# Tuning an antibody Fv against a Gluconacetobacter NIPSNAP family protein

Target sequence: MISEERKYRLVPGSMAEFISLYKAEGYPIISRYATLVGCWTHESGVLNTISFIWSYDSFVERDRQRQLLAANPQWQDFNRKIIGFITFQESIFLKSISLS

Starting Fv: VH: EVQLVESGGGLVQPGGSLRLSCATSGFSIGQSFMSWVRQAPGKGLVWIGEVTAGTDETNYTPSLKDQFTISRDNAKNTLYLQMNSLRAEDTAVYYCTRGLDLGDIPIQGILEYWGQGTLVTVSS VL: DIQMTQSPSSLSASVGDRVTITCRASQDIKKWLNWYQQKPGKAPKLLIYYTSRLQSGVPSRFSGSGSGTDFTFTISSLQPEDIATYYCQQSDSSPVTFGQGTKLEIK

The two are predicted to dock like this:
């Protein structure tokens, strides 16, 4: 199992609108292709930043699911709506560890 | 690192056919919008068409649709342009491009990466 | 097809000058307007996307503005390495289309 953190820096003042749009339109789509571990706004450091952590069974499965997501017409329409919000983005892959 | 390398250009006679290839690396070609753009000597840029992210669907400039076919082979990370019934006005440098991607969010129509181009000359 | 018209077709300016290029679309393209730089003998390079977003690694002297049908590209202080042809391009609808280009030279 792998996890991917998607970090988005947004246009100042746009966080509430971005979250509303993602909740109404983005999440219902992408959740068919990936499992959300969590979503956070950054309360310190680089402000106006939101992180999503997604999980997949493997890198191969992630590639397969991202290709299917990319082909989804509603996802393509959603992407056109959010381009204006995003000023920076970053992907970080995370490996699970067990502490028990 | 994203890389795009066109090949297959050269001299061809009017009425002939040619297939261009674009070898890619550093990204998943199947998840990206991929396009061909041409530029005749001393002229501007003309978008030929694209293959869409995640599918084999294509879009073309209407006046070029009957003459050109875009395809890709995801396993080989290669984009193709099949050119038919070539005429002197098709003489140009042909560029392979990859669309903008905002963290696995492929964006249609914004051409982020360009290859070096390959010259096709249609002449007797 | 959406026609894109650039003005001027060519211009000559001195190092340090402010340079402005305009682009007009034949119909409303909202903010789906992009700018490319092409140096002689090279492939085009994306500079600005979605009207005003600077591509990574592009110097801050480059900027873009506008919406709807009228768009502006600006170089705040022209540098010798900015000699190129500049193209606007709409990505609102298929087929994507380019302006005819603006050739920029240094006096």
């Amino acid at each position: 199992m792998i996890s991917e953190e998607r970090k988005y820096r947004l246009v100042p003042g746009s966080m509430a609108e971005f979250i509303s749009l993602y909740k109404a339109e983005g999440y219902p789509i992408i959740s068919r292709y990936a499992t959300l571990v969590g979503c956070w706004t950054h309360e310190s450091g680089v402000l106006n930043t939101i992180s999503f952590i997604w999980s997949y069974d493997s890198f191969v499965e992630r590639d397969r699911q991202r290709q299917l997501l990319a082909a989804n017409p509603q996802w393509q329409d959603f992407n056109r709506k959010i381009i204006g919000f995003i000023t920076f983005q970053e992907s970080i892959f995370l490996k699970s560890i067990s502490l028990s | 690192e994203v890389q795009l390398v066109e090949s297959g250009g050269g001299l061809v006679q009017p009425g002939g056919s040619l297939r261009l290839s674009c070898a890619t690396s550093g990204f998943s070609i199947g998840q990206s919008f991929m396009s061909w753009v041409r530029q005749a000597p001393g002229k501007g840029l003309v978008w030929i068409g694209e293959v869409t992210a995640g599918t084999d669907e294509t879009n073309y400039t209407p006046s070029l649709k009957d003459q050109f076919t875009i395809s890709r082979d995801n396993a080989k990370n290669t984009l193709y342009l099949q050119m038919n019934s070539l005429r002197a006005e098709d003489t140009a440098v042909y560029y392979c491009t990859r669309g903008l991607d905002l963290g696995d969010i492929p964006i249609q129509g914004i051409l982020e990466y360009w290859g070096q181009g390959t010259l096709v000359t249609v002449s007797s | 097809d959406i026609q894109m018209t650039q003005s001027p077709s060519s211009l000559s300016a001195s190092v340090g000058d402010r340079v402005t290029i305009t682009c007009r679309a034949s119909q409303d393209i909202k903010k789906w307007l992009n700018w490319y730089q092409q140096k002689p003998g090279k492939a085009p390079k994306l500079l600005i996307y979605y009207t005003s977003r600077l591509q990574s690694g592009v110097p801050s002297r480059f900027s873009g503005s506008g919406s709807g049908t009228d768009f502006t590209f600006t170089i705040s202080s022209l540098q010798p390495e900015d000699i190129a042809t500049y193209y606007c391009q709409q990505s609102d609808s298929s087929p994507v289309t380019f302006g005819q280009g603006t050739k920029l030279e240094i006096k």

The site on this NIPSNAP family protein is mostly helical. One stretch of the target supplies Arg62, Arg66, Gln67 and Ala71, and another supplies Asn79, Arg80, Ile83 and Gly84. Beside them lie the strand residues Glu4, Arg6, Tyr8 and Gln89. In the starting Fv, CDR-H3 reaches across both helical stretches and the strands, CDR-H1 and CDR-H2 meet the first stretch, and the light chain meets the second.

All structures and binding effects described here are computed predictions, not experimental observations. Numbering runs sequentially along each chain instead of following an antibody scheme. Each mutant is built on the running best and compared with it.

## Heavy-chain Gly30Ala/Asp104Leu

This mutant outperforms the starting design in silico and becomes the running best. In CDR-H1, Ala30 rests against target Gln67, which glycine only grazed. In CDR-H3, Asp104 formed salt bridges with target Arg62 and Arg66 but sat near the like charge of target Glu4. Leu104 instead lies against target Arg6 and Arg66, and its backbone hydrogen-bonds to target Trp75.

Nearby, heavy-chain Pro106 gains a backbone hydrogen bond to target Asn79, while heavy-chain Gly103 loses one to target Gln89. Arginine's long carbon stem can make a good partner for leucine, and removing the repulsion may help, but neither substitution can be credited separately.

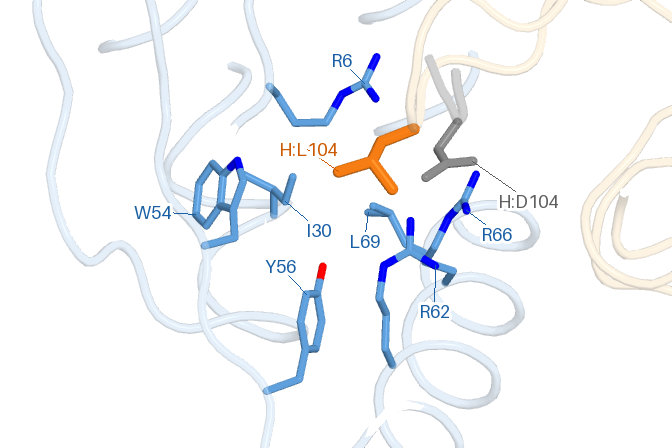
Heavy-chain Asp104Leu is shown with the old side chain in gray, the new one in orange and target residues, including Arg6, Arg62 and Arg66, in blue. The close-ups each come from a single predicted structure, whose polar contacts are dashed; only those that persist from model to model count as bonds in the text.

## Heavy-chain Leu102Pro

Leu102Pro ranks far lower and is dropped. The CDR-H3 leucine covered target Ile83 and Ile86. Proline keeps only Ile83, adding a backbone hydrogen bond to target Gln89, and heavy-chain Leu104 loses its contacts with target Arg6 and Trp75. The short, rigid ring probably both uncovers hydrophobic surface and reshapes the loop.

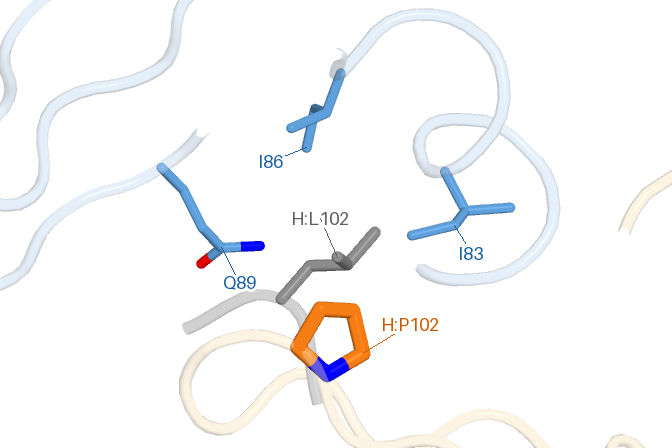
Heavy-chain Leu102Pro is shown with target Ile83, Ile86 and Gln89.

## Heavy-chain Gly54Arg

With Gly54Arg, the Fv underperforms by a wide margin in silico, so glycine stays. This CDR-H2 residue only brushes target Gln67, Ala70 and Ala71. The mutant cannot be placed reliably on the target, so there are no new contacts to interpret. There may be too little room beside the helix for a long side chain.

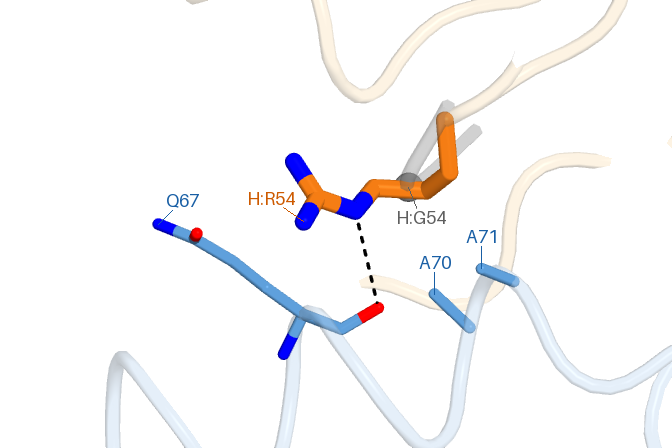
Heavy-chain Gly54Arg is shown with target Gln67, Ala70 and Ala71.

## Heavy-chain Gln31Pro

Gln31Pro ranks higher and joins the running best. In CDR-H1, glutamine hydrogen-bonded to target Arg66 and the backbone of target Asp63, and lay against Arg66 and Gln67. Proline retains only the packing on Arg66. These reduced contacts do not explain the gain, though proline may stiffen the loop in a useful shape.

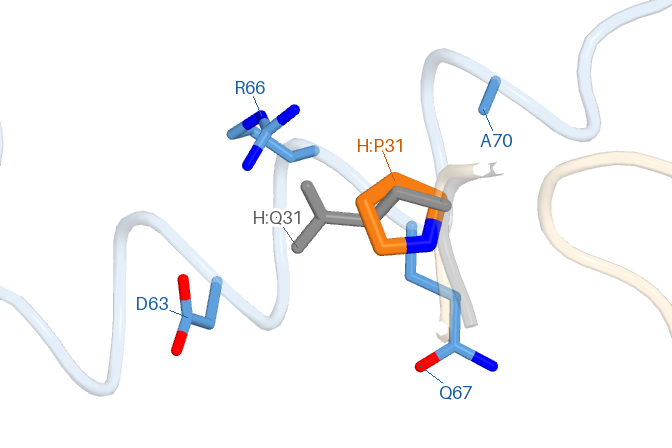
Heavy-chain Gln31Pro is shown with target Asp63, Arg66 and Gln67.

## Heavy-chain Phe33Trp/light-chain Trp32Arg

The pair ranks much lower and is discarded. Heavy-chain position 33, in CDR-H1, skims target Gln76 with either ring. Light-chain Trp32, in CDR-L1, lay across target Arg80 and Ile83, whereas arginine offers just a hydrogen bond to the Arg80 backbone. Light-chain Tyr49 also leaves target Ile83, and light-chain Asp92 loses its salt bridge to target Arg80. The contact changes point toward the light chain, but this mutant cannot separate the two substitutions.

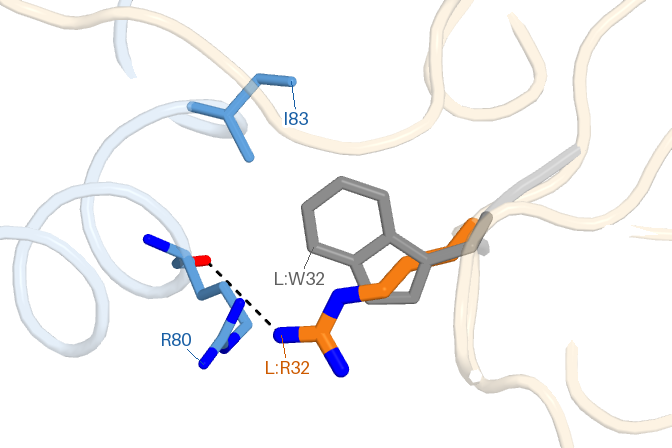
Light-chain Trp32Arg is shown with target Arg80 and Ile83.

## Heavy-chain Ala53Phe/Leu100Tyr

This combination underperforms badly in silico and is not kept. In CDR-H2, Phe53 presses on target Ala70 and Ala71, which alanine hardly reached. In CDR-H3, Tyr100 finds no steady partner, where leucine grazed target Ile83. Despite new backbone hydrogen bonds elsewhere, heavy-chain Ala30, Pro31 and Thr55 lose their packing on target Gln67, Arg66 and Ala71, respectively. Either new ring could be wedging these loops away from the helix.

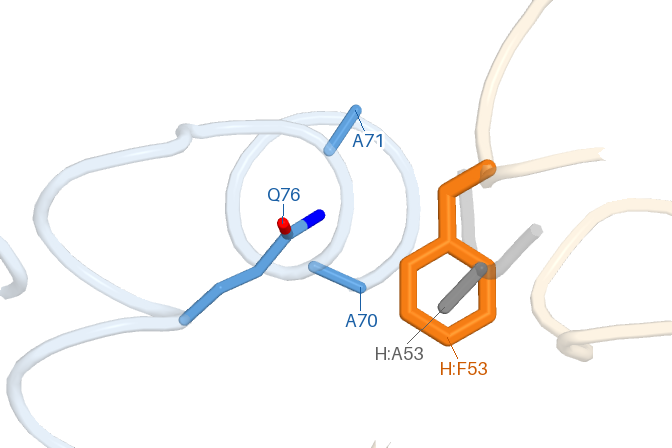
Heavy-chain Ala53Phe is shown with target Ala70, Ala71 and Gln76.

## Heavy-chain Gly54His

Histidine at position 54 ranks far below the running best. As with arginine, no dependable model of the complex emerges to replace glycine's light contact with target Gln67, Ala70 and Ala71. Two quite different side chains giving this result suggests that CDR-H2 needs glycine's small size or backbone freedom, and glycine is retained.

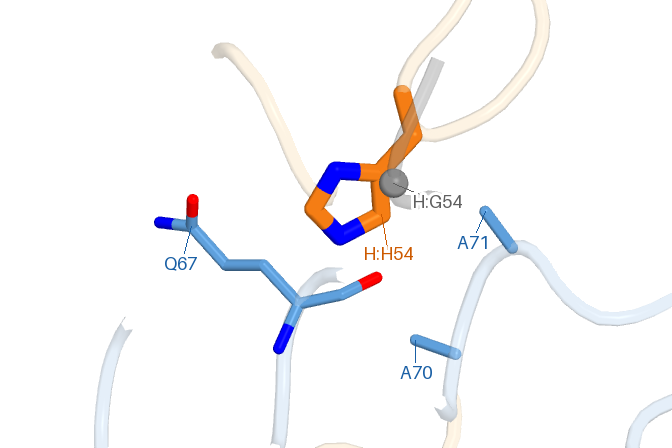
Heavy-chain Gly54His is shown with target Gln67, Ala70 and Ala71.

## Heavy-chain Pro31Asp

Pro31Asp underperforms in silico, leaving proline in place. Aspartate trades proline's packing on target Arg66 for a salt bridge to the same residue. A charge pair must repay the cost of shedding water, and this one may not. Proline now ranks above two polar alternatives, consistent with shape mattering more here than polar bonding.

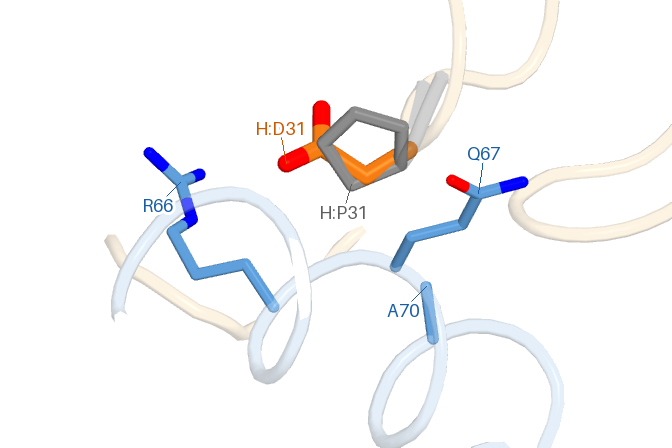
Heavy-chain Pro31Asp is shown with target Arg66, Gln67 and Ala70.

## Heavy-chain Gly103Ala

Gly103Ala drops far down the ranking and is set aside. In the running best, this CDR-H3 glycine makes a backbone hydrogen bond to target Tyr8. Alanine bonds to target Arg6 instead and touches target Gln89. Heavy-chain Asp101 loses its salt bridge to target Arg66, and heavy-chain Ala30 and Pro31 lose their packing on that helix. A single methyl group appears enough to shift the fit.

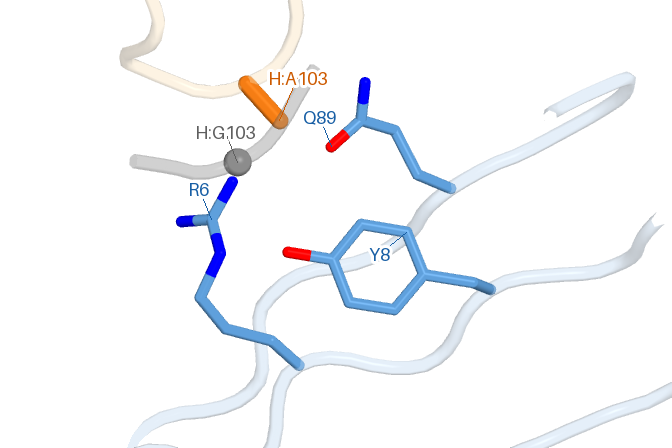
Heavy-chain Gly103Ala is shown with target Arg6, Tyr8 and Gln89.

## Heavy-chain Gly103Ser

Serine here also ranks much lower, and Gly103 remains. The backbone hydrogen bond again moves from target Tyr8 to Arg6, and the same heavy-chain Ala30, Pro31 and Asp101 contacts disappear. Because polar and nonpolar replacements behave alike, the likely problem is having a side chain at all.

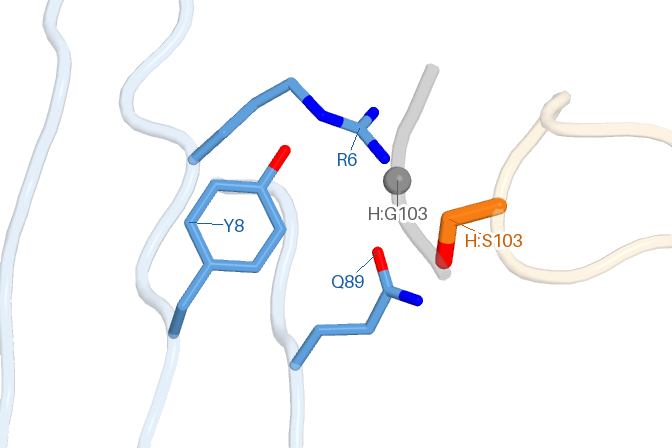
Heavy-chain Gly103Ser is shown with target Arg6, Tyr8 and Gln89.

## Heavy-chain Leu102Thr/Pro106Asp

In silico, this CDR-H3 mutant underperforms severely and is abandoned. Leu102 covered target Ile83 and Ile86 and made a backbone hydrogen bond to target Tyr8, while the Pro106 backbone bonded to target Asn79. The new residues have no trustworthy modelled position. Lost hydrophobic cover, a looser loop or the added charge could each contribute.

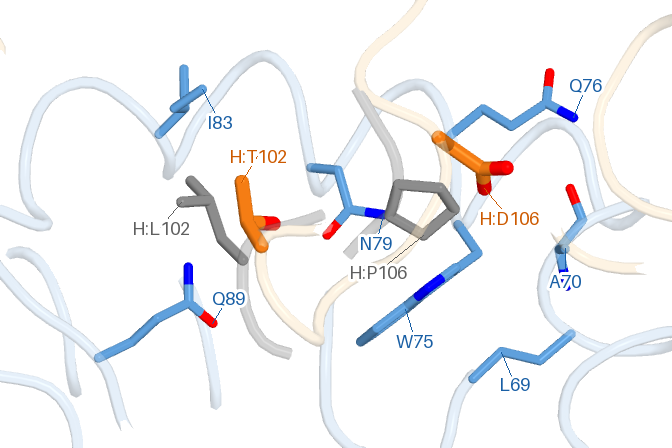
Heavy-chain Leu102Thr/Pro106Asp is shown with target residues including Trp75, Asn79 and Ile83.

## Heavy-chain Leu104Tyr

Leu104Tyr ranks far lower, so leucine is kept. Tyrosine still lies against target Arg66 and adds Arg62, but loses the backbone hydrogen bond to target Trp75. The heavy-chain Asp101 salt bridge goes too, as does the contact of heavy-chain Thr55 with target Ala71. With aspartate also tested, this position seems best suited to a medium-sized aliphatic side chain.

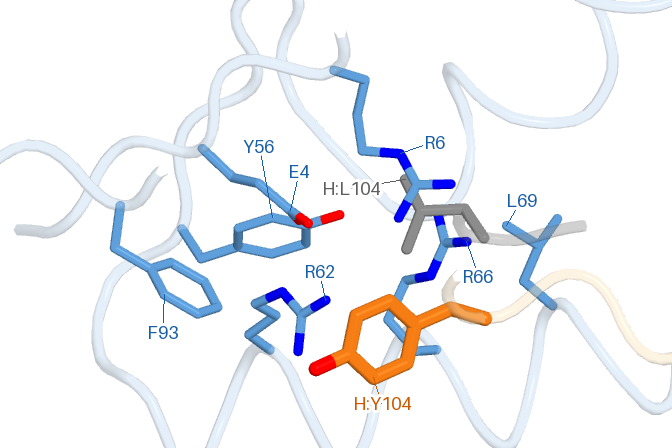
Heavy-chain Leu104Tyr is shown with target residues including Arg6, Arg62 and Arg66.

## Heavy-chain Ile105Val

The valine mutant underperforms the running best in silico and is not carried forward. In CDR-H3, isoleucine reached target Tyr8, Asn79 and Ile82, but valine reaches only Asn79. The heavy-chain Asp101 salt bridge is lost, and the CDR-H1 contacts shift. Isoleucine's extra carbon probably fills the space between the target's strand and helix.

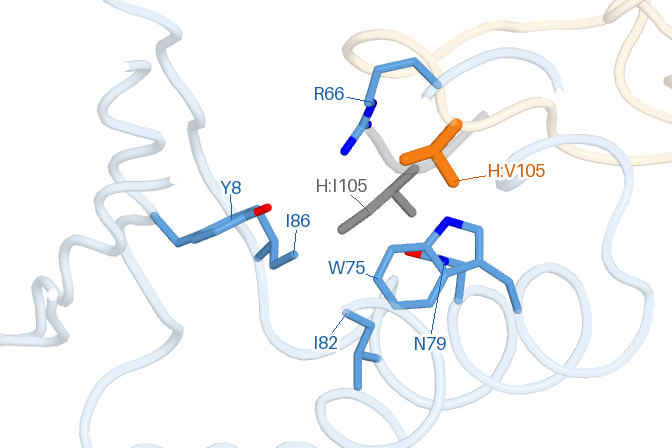
Heavy-chain Ile105Val is shown with target residues including Tyr8, Asn79 and Ile82.

## Light-chain Trp32Arg

On its own, Trp32Arg ranks far lower and is rejected. An aromatic face against target Arg80 and Ile83 gives way to a positive charge close to Arg80. Light-chain Asp92 loses its salt bridge to that arginine, and the CDR-H3 contacts rearrange. Lost packing and repulsion are both plausible causes. This substitution could account for the earlier pair's result, leaving the effect of heavy-chain Phe33Trp unknown.

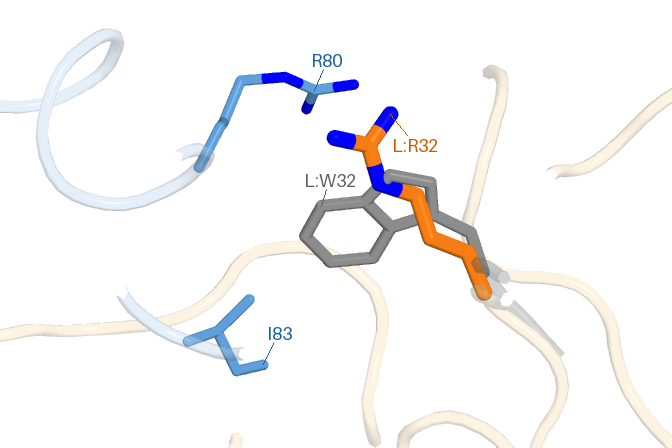
Light-chain Trp32Arg is shown beside target Arg80 and Ile83.

## Heavy-chain Asp101Leu/Gly103Leu

The two leucines underperform heavily in silico, and neither is adopted. Leu101 gives up the salt bridge to target Arg66 without finding a lasting replacement. Leu103 switches its backbone hydrogen bond from target Tyr8 to Arg6 and lies against target Arg6, Gln89, Glu90 and Ser91. Heavy-chain Ala30 and Pro31 again lose their packing. The pattern echoes the other Gly103 mutants, so it cannot establish how much Asp101 matters.

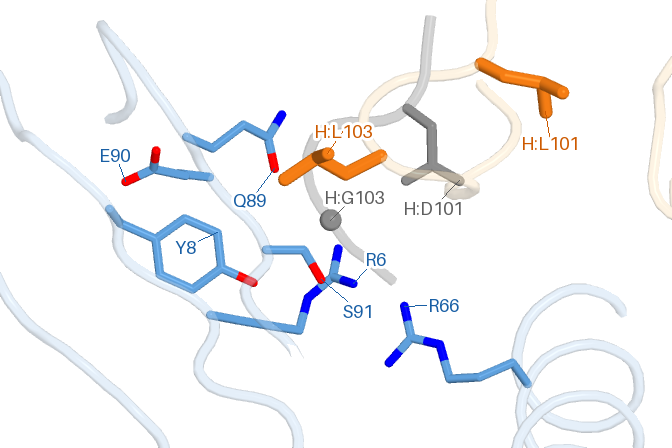
Heavy-chain Asp101Leu/Gly103Leu is shown with target residues including Arg6, Tyr8, Arg66 and Gln89.

## Heavy-chain Pro31Lys/light-chain Tyr49Asn

A much lower ranking follows these substitutions, and the running best is unchanged. Heavy-chain Pro31 rested on target Arg66, and light-chain Tyr49, a framework residue, on target Ile83. The mutant's placement is too uncertain to assign contacts. Lysine might repel the arginine, and asparagine might leave the isoleucine exposed, but their effects cannot be separated.

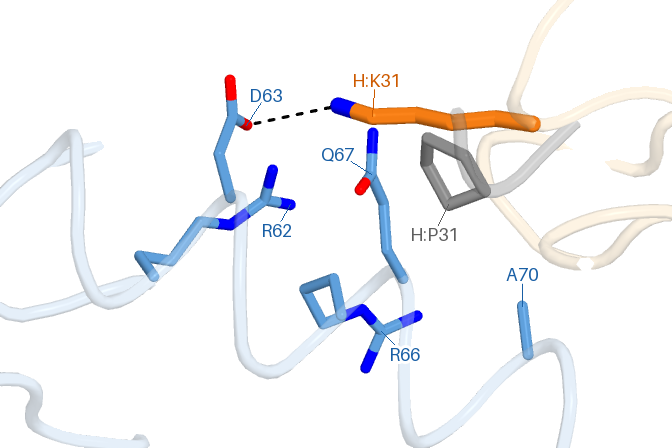
Heavy-chain Pro31Lys is shown with target residues including Arg62, Asp63 and Arg66.

## Light-chain Arg53Gly

Arg53Gly outperforms the running best in silico and takes its place. The CDR-L2 arginine hydrogen-bonded to the backbone of target Gly84 and lay against target Thr87. Glycine makes no persistent contact, and heavy-chain Leu102 loses its backbone hydrogen bond to target Tyr8. The contacts offer no explanation for the gain. Removing a flexible, positive side chain near an arginine-rich site is one possibility.

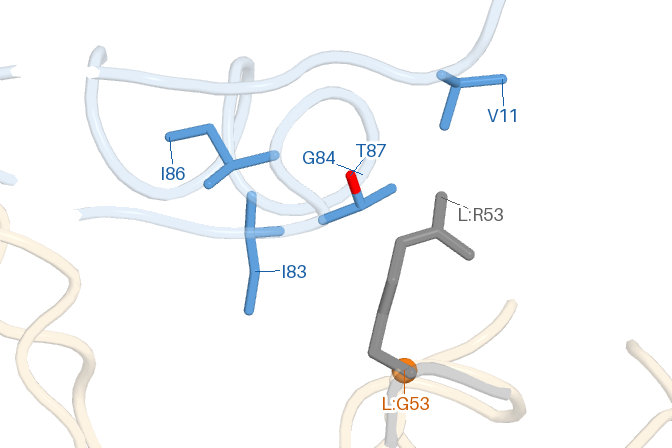
Light-chain Arg53Gly is shown with target residues including Ile83, Gly84 and Thr87.

## Heavy-chain Leu102Tyr

Tyrosine at position 102 ranks far lower, and leucine stays. The ring keeps target Ile86 but exchanges Ile83 for Gln89, while its backbone hydrogen-bonds to target Arg6 and Tyr8. Heavy-chain Gly103 loses its bond to target Tyr8, and light-chain Asp92 loses its backbone bond to target Arg80. Like proline, tyrosine covers only one of the two isoleucines, suggesting that leucine's value lies in spanning both.

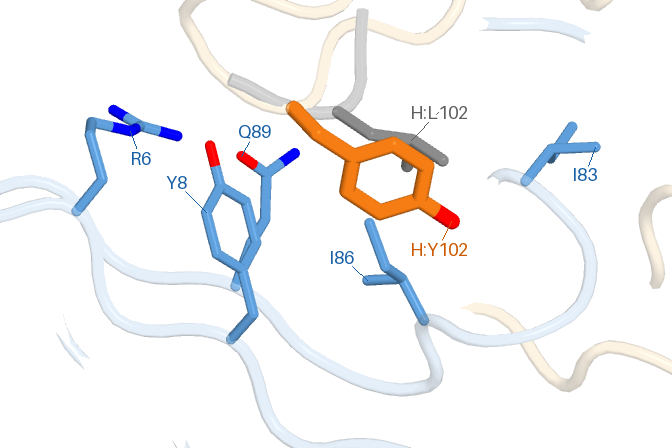
Heavy-chain Leu102Tyr is shown with target residues including Ile83, Ile86 and Gln89.

## The resulting Fv

The best design overall carries heavy-chain Gly30Ala/Gln31Pro/Asp104Leu and light-chain Arg53Gly. It ranks far higher than the starting Fv, and its interface is predicted with confidence.

Final Fv: VH: EVQLVESGGGLVQPGGSLRLSCATSGFSIAPSFMSWVRQAPGKGLVWIGEVTAGTDETNYTPSLKDQFTISRDNAKNTLYLQMNSLRAEDTAVYYCTRGLDLGLIPIQGILEYWGQGTLVTVSS VL: DIQMTQSPSSLSASVGDRVTITCRASQDIKKWLNWYQQKPGKAPKLLIYYTSGLQSGVPSRFSGSGSGTDFTFTISSLQPEDIATYYCQQSDSSPVTFGQGTKLEIK

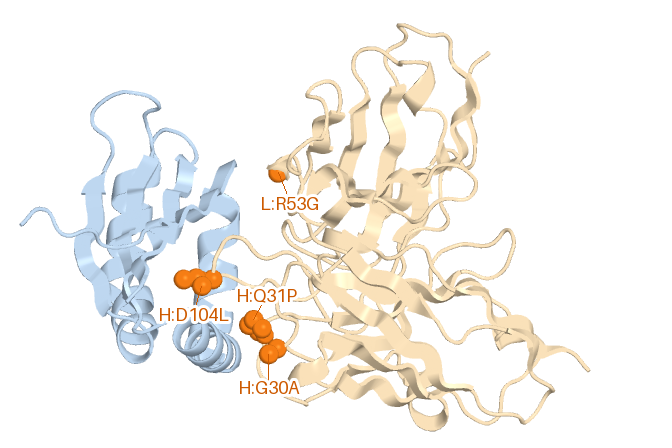
The final complex is shown with the target in pale blue, the Fv in pale orange and side chains that differ from the start as orange spheres.

## What this target wants from a binder

The predictions favor a closely fitted, largely aliphatic CDR-H3. Heavy-chain Leu102 spans target Ile83 and Ile86, Leu104 lies against target Arg6 and Arg66, and Ile105 fills the space by target Tyr8, Asn79 and Ile82. Heavy-chain Gly103, Leu104 and Pro106 add backbone hydrogen bonds, while Asp101 pairs with target Arg66 and Ile107 meets target Asn79 and Ile83.

Around that loop, the favored design sets compact heavy-chain Ala30 and Pro31 against target Gln67 and Arg66. Aromatic light-chain Trp32, Tyr49 and Tyr50 surround target Ile83, though only Trp32 is tested alone. At light-chain position 53, glycine is preferred to arginine.

The models argue against bulk at heavy-chain position 54, side chains at 103, tyrosine at 102 or 104, proline at 102 and a shorter residue at 105. They also disfavor a positive charge at light-chain position 32, beside target Arg80. An added salt bridge or hydrogen bond is no guarantee of stronger predicted binding, and on this surface a good fit appears to count for more.